# Nanobody designs against an immunity protein 45 domain

The target was an immunity protein 45 domain-containing protein from Pseudomonadota. All structures and outcomes here were predicted computationally, and none was tested by experiment.

Target sequence: MDTADLQPQIRADWQPLSQLVVPGLWRGTVLRITAAQWPYEPVVDLMCLESRVSDCGLSLIVCTGQKAGLTLIELPLEAKFQPDASSLSVEWLRANWGRWIYPECSVEQVLVIPQYPSNMCINHREAAASLDLQVE

Starting nanobody: QVQLQESGGGLVQPGGSLRLSCAASGLTFDEVTMSWYRQAPGKERELVATTRSNKDFTQYADSVKGRFTISRDNAKNTVSLQMNSLKPEDTAVYYCNLRVFSDDEIGRYWGQGTQVTVSS

Numbering runs sequentially along each chain, not by an antibody scheme. Residues belong to the binder unless marked as the target's.

In the starting model, CDR3 laid Phe101 against target Trp38, Pro39 and Tyr40, and Ile106 against target Trp38, Leu70 and Leu72, while Arg99 hydrogen-bonded to the backbone of target Ile101. CDR1 and CDR2 met target Gln37, Pro39 and Glu104, and framework Glu44 formed a salt bridge with target Arg99. Each candidate was made from and compared with the template, the best design so far.

## Candidate 1

Glutamate 31 was changed to aspartate and glycine 107 to alanine. Glu31 had rested on target Pro39; Gly107 had no lasting contact. Predicted binding was stronger, and this became the template.

Asp31 hydrogen-bonded to target Tyr40, while Ala107 found no steady partner. The shorter acid may have been better placed, outweighing losses such as Asp103's salt bridge to target Lys67, but neither change was tested alone.

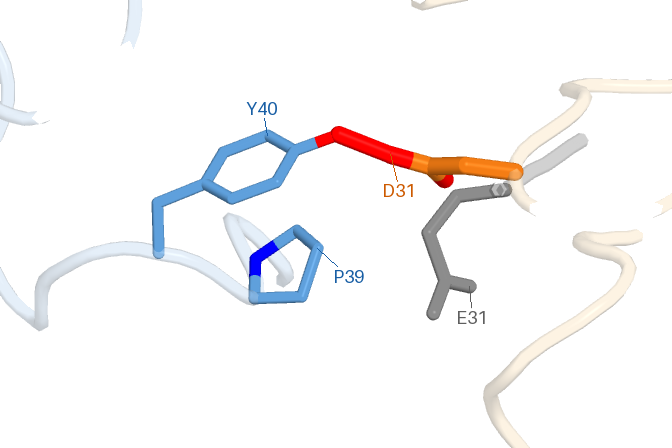
Glutamate 31 (old side chain, gray) to aspartate (new, orange), with target Pro39 and Tyr40 (blue). Each close-up shows one of several predicted models, with close polar atoms joined by dashes; some don't hold up in repeat predictions, and the text doesn't count them.

## Candidate 2

The changes were phenylalanine 57 to aspartate, arginine 99 to valine and arginine 108 to tyrosine. Phe57 had touched target Gln37 and Glu104, and Arg108 target Ile73. Arg99 had lain against target Leu72, hydrogen-bonding to the backbone of target Trp100 and Ile101. Predicted affinity fell sharply.

No reliable binding arrangement emerged. Valine cannot supply arginine's side-chain hydrogen bonds, and Asp57 may have repelled target Glu104.

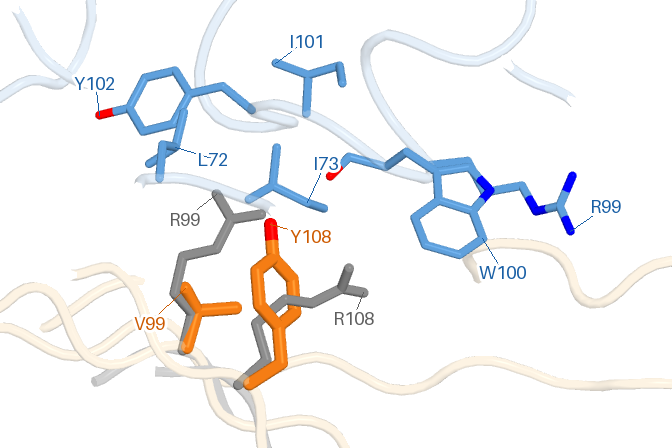
Arginine 108 to tyrosine and arginine 99 to valine, overlaid on the template's pose near target Leu72, Ile73, Trp100 and Ile101.

## Candidate 3

Threonine 50 went to tyrosine and aspartate 104 to isoleucine. Thr50 had sat against target Pro103, and Asp104 had grazed target Leu70. The calculation strongly disfavored the pair.

Both positions kept those contacts, but Glu44 lost its salt bridge to target Arg99. The bulky tyrosine may have disturbed the framework's seating, though its effect could not be separated from the isoleucine's.

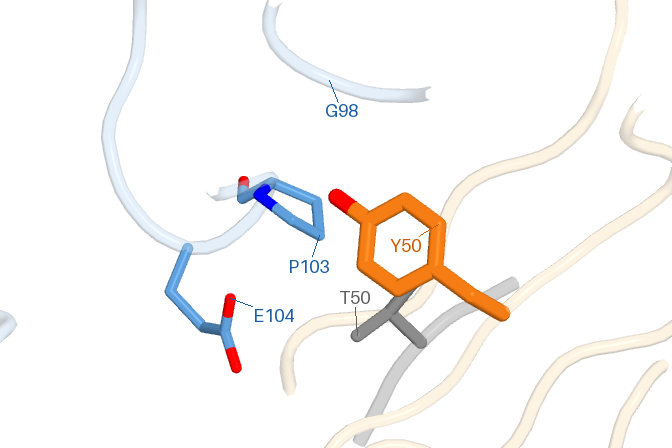
Threonine 50 to tyrosine, with target Gly98, Pro103 and Glu104.

## Candidate 4

Isoleucine 106, which lay on target Leu70 and Leu72, was changed to tyrosine. Predicted binding was much weaker.

Tyr106 retained only target Leu72. Arg99 lost that leucine and its backbone bonds to the target, touching target Pro103 instead. The larger ring probably fitted the leucine patch poorly and displaced the arginine.

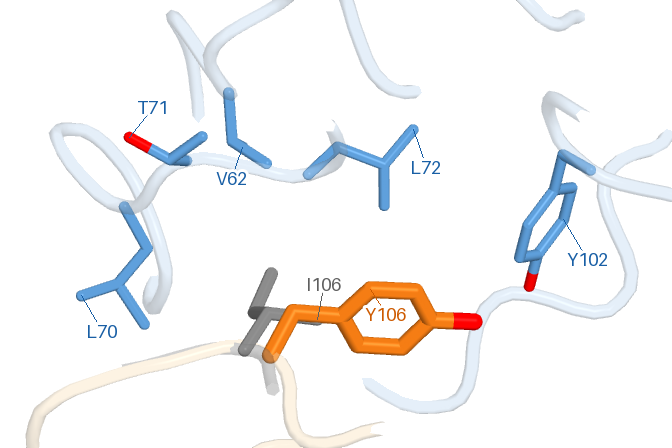
Isoleucine 106 to tyrosine, with target Leu70, Leu72 and Tyr102.

## Candidate 5

Phenylalanine 57 was changed to leucine. Its ring had covered target Gln37 and Glu104. Predicted affinity fell.

The binder shifted, with Leu57 touching target Gln37 and bonding to it through its own backbone. Neither Leu57 nor Thr33 held target Glu104, suggesting that the broad ring had helped seat this edge of the interface.

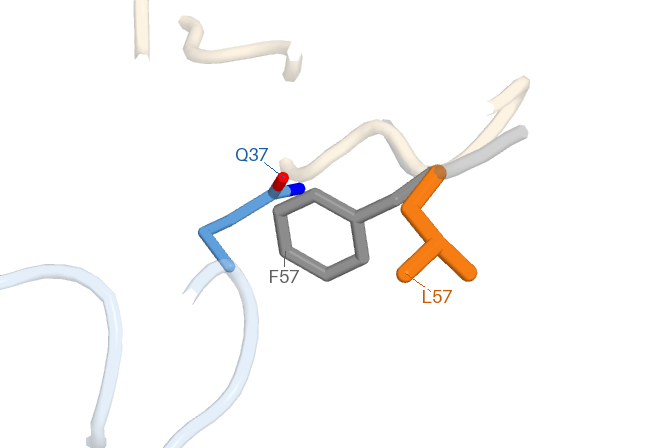
Phenylalanine 57 to leucine near target Gln37, with the old binder overlaid on the new pose.

## Candidate 6

Serine 102, whose backbone hydrogen-bonded to target Lys67, was changed to arginine. Predicted binding was essentially unchanged, and the template stayed.

Arg102 made the same bond and added nothing, consistent with a contact that did not require the serine side chain.

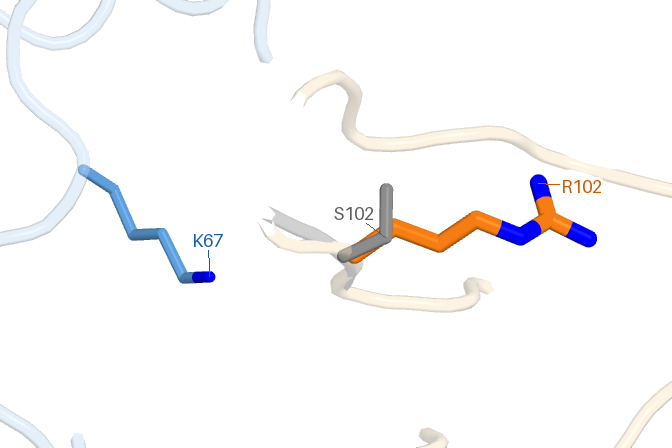
Serine 102 to arginine, with target Lys67.

## Candidate 7

This candidate combined arginine 99 to isoleucine, phenylalanine 101 to isoleucine and serine 102 to aspartate. Arg99 had engaged target Leu72, Trp100 and Ile101; Phe101, target Trp38 and Tyr40; and Ser102, target Lys67. The calculation disfavored it.

The binder's Ile101 kept the aromatic neighbors and added target Lys67, which Asp102 still bonded and Asp103 now salt-bridged. Ile99 touched only target Pro103. Losing the arginine's hydrogen bonds plausibly outweighed the gains.

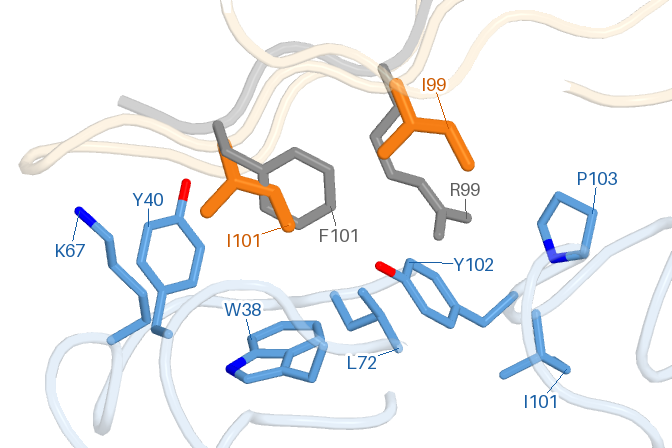
Phenylalanine 101 and arginine 99, each to isoleucine, with target Trp38, Tyr40, Lys67 and Pro103.

## Candidate 8

Arginine 99 alone was changed to phenylalanine. It had touched target Leu72 and bonded to the backbone of target Trp100 and Ile101. Binding was predicted to be weaker.

Phe99 lay against target Leu72 and Tyr102, and Arg108 picked up bonds to the target backbone, but Glu44 lost its salt bridge. Hydrophobic packing apparently could not replace arginine's hydrogen-bond donors here.

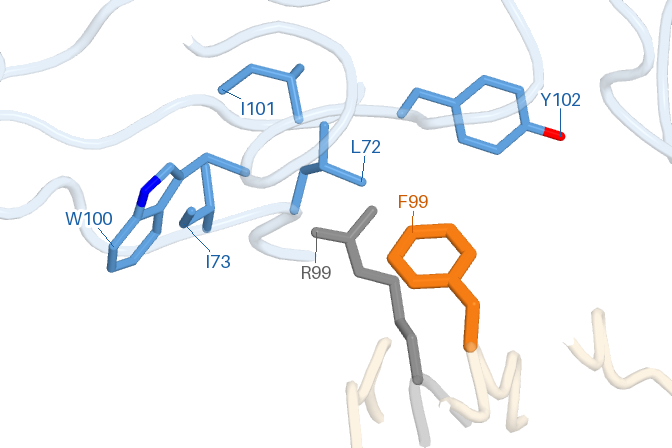
Arginine 99 to phenylalanine, with target Leu72, Trp100, Ile101 and Tyr102.

## Candidate 9

Lysine 55 in CDR2, resting on target Gln37 and Pro39, was changed to serine. Predicted affinity rose, and the change entered the template.

Ser55 only brushed target Gln37, so the contacts did not explain the gain. A small polar residue may have avoided the cost of confining a long, charged chain.

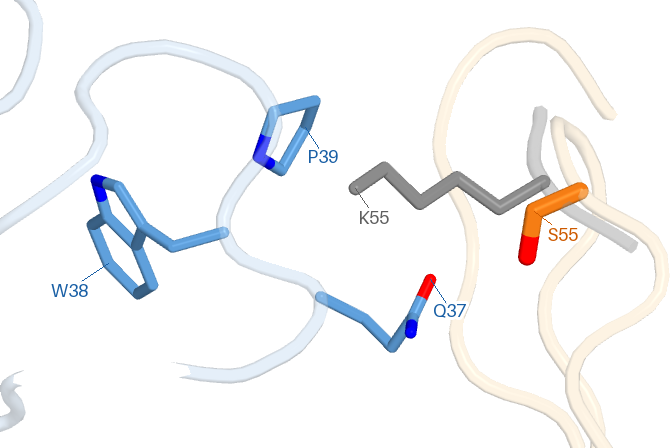
Lysine 55 to serine, with target Gln37, Trp38 and Pro39.

## Candidate 10

Arginine 99 went to histidine and serine 102 to aspartate. Arg99 had held target Leu72, Trp100 and Ile101, while Ser102's backbone had bonded to target Lys67. Predicted binding was far weaker.

The binder could not be placed with confidence. Histidine probably lacked arginine's reach to the target backbone, although the aspartate may also have contributed.

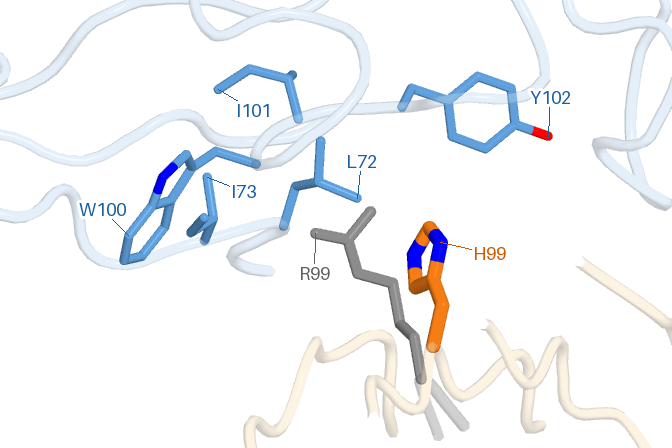
Arginine 99 to histidine, with target Leu72, Trp100 and Ile101.

## Candidate 11

Serine 102, still bonded through its backbone to target Lys67, was changed to glycine. The calculation favored this candidate, making it the template.

Gly102 kept the bond, Phe101's backbone also bonded to target Lys67, and Ser55 gained a hydrogen bond to target Gln37. Glycine's conformational freedom may have let the loop settle around the lysine as serine and arginine had not.

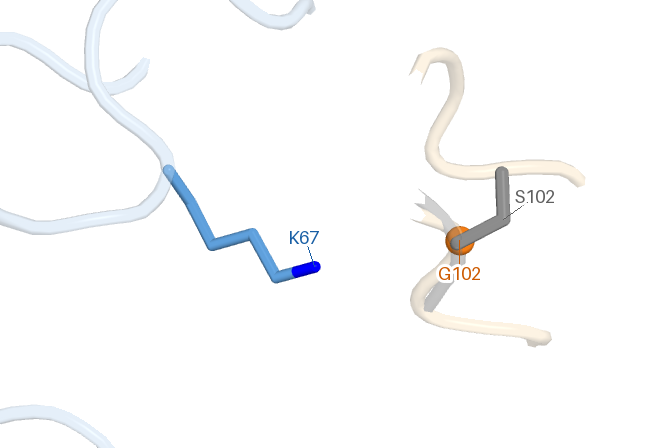
Serine 102 to glycine, with target Lys67.

## Candidate 12

In CDR1, phenylalanine 29 went to tyrosine, aspartate 30 to serine and threonine 33 to serine. Only Thr33 had made steady contact, touching and hydrogen-bonding to target Glu104. Predicted binding was stronger, and all three were carried forward.

Ser33 kept the bond without the packing, Tyr29 and Ser30 had no steady partners, and Phe101 lost a contact with target Leu72. The contacts left the improvement unexplained.

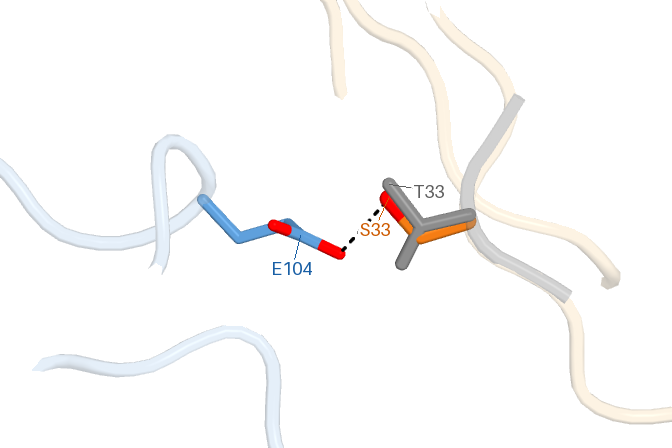
Threonine 33 to serine, with target Glu104.

## Candidate 13

The changes were threonine 50 to asparagine, arginine 52 to serine and aspartate 103 to lysine. Thr50 had touched target Pro103 and Glu104, and Asp103 had skimmed target Lys67 and Leu70. Arg52 had salt-bridged target Glu104 and hydrogen-bonded to target Tyr102 and the backbone of target Gln37. Predicted affinity fell steeply.

Asn50 hydrogen-bonded to target Glu104, but Ser52 scarcely reached it, and Lys103 remained peripheral. Loss of the arginine's network was a plausible cause, though not isolated.

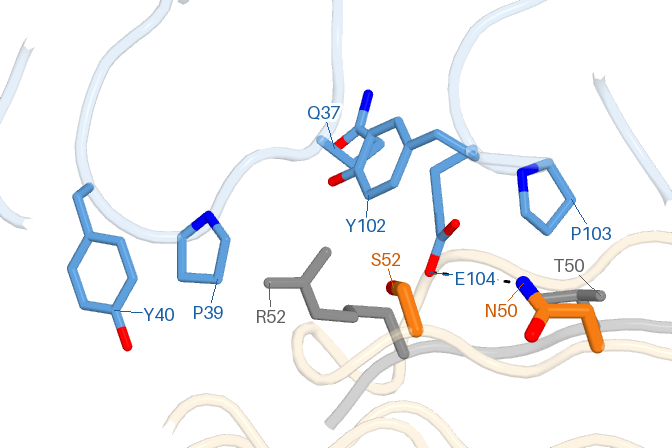
Arginine 52 to serine and threonine 50 to asparagine, with target Gln37, Tyr102, Pro103 and Glu104.

## Candidate 14

Arginine 52 went to lysine, phenylalanine 101 to arginine and isoleucine 106 to lysine. Arg52 had linked target Gln37, Tyr102 and Glu104; Phe101 had met target Trp38 and Lys67; Ile106 had covered target Leu70 and Leu72. The set was heavily disfavored by the calculation.

No trustworthy pose resulted. Positive charges probably suited neither the hydrophobic patch nor nearby target Lys67.

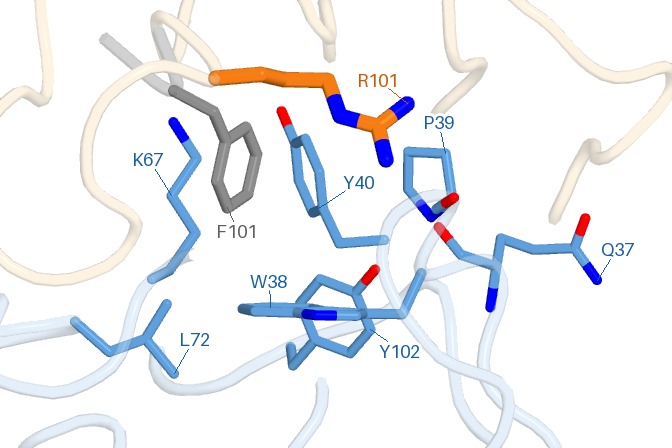
Phenylalanine 101 to arginine, overlaid on the template's pose near target Trp38, Tyr40 and Lys67.

## Candidate 15

Aspartate 31 was changed to arginine, threonine 50 to isoleucine and glutamine 59 to glycine. Asp31 had bonded to target Tyr40; Thr50 had rested on target Pro103 and Glu104, which Gln59 only grazed. Binding was predicted to be much weaker.

Arg31 touched target Tyr40 without the hydrogen bond, Ile50 kept the same neighbors, and Gly59 had no steady contact. Arg52 lost its bonds to target Tyr102 and Glu104. These polar losses probably mattered, but no single change could be blamed.

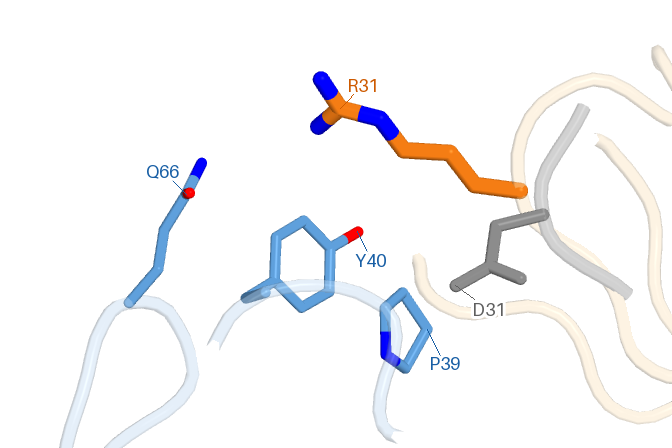
Aspartate 31 to arginine, with target Pro39, Tyr40 and Gln66.

## Best design

Candidate 12 was the best overall, with a confidently modelled interface and far stronger predicted binding than the start. It carried Tyr29, Ser30, Asp31, Ser33, Ser55, Gly102 and Ala107.

Final sequence: QVQLQESGGGLVQPGGSLRLSCAASGLTYSDVSMSWYRQAPGKERELVATTRSNSDFTQYADSVKGRFTISRDNAKNTVSLQMNSLKPEDTAVYYCNLRVFGDDEIARYWGQGTQVTVSS

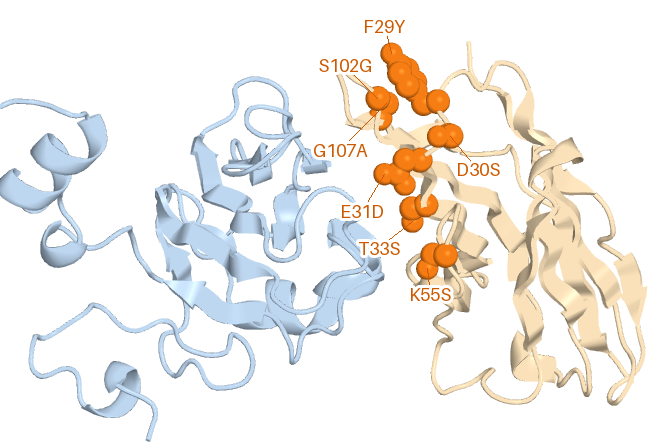
The final complex, with the target pale blue, the binder pale orange and side chains differing from the start as orange spheres.

## What this target wants

In CDR3, the predictions favored arginine at 99 to bond to the backbone of target Trp100 and Ile101, aliphatic isoleucine at 106 on target Leu70 and Leu72, and glycine at 102 beside target Lys67. In CDR2, they favored an aromatic ring at 57 and a small polar residue at 55, both near target Gln37.

Evidence from combined changes also supported Arg52, Thr50 and Ser33 around target Glu104, Asp31 at target Tyr40, and hydrophobic Phe101 on target Trp38. Framework Tyr37, Glu44 and Leu47 held target Arg99 in the model but were never varied.

The predictions disfavored replacing the binder's Arg99, or putting tyrosine at 106 or leucine at 57. They also disfavored the combinations that disrupted Arg52's network or placed positive charges on the hydrophobic patch.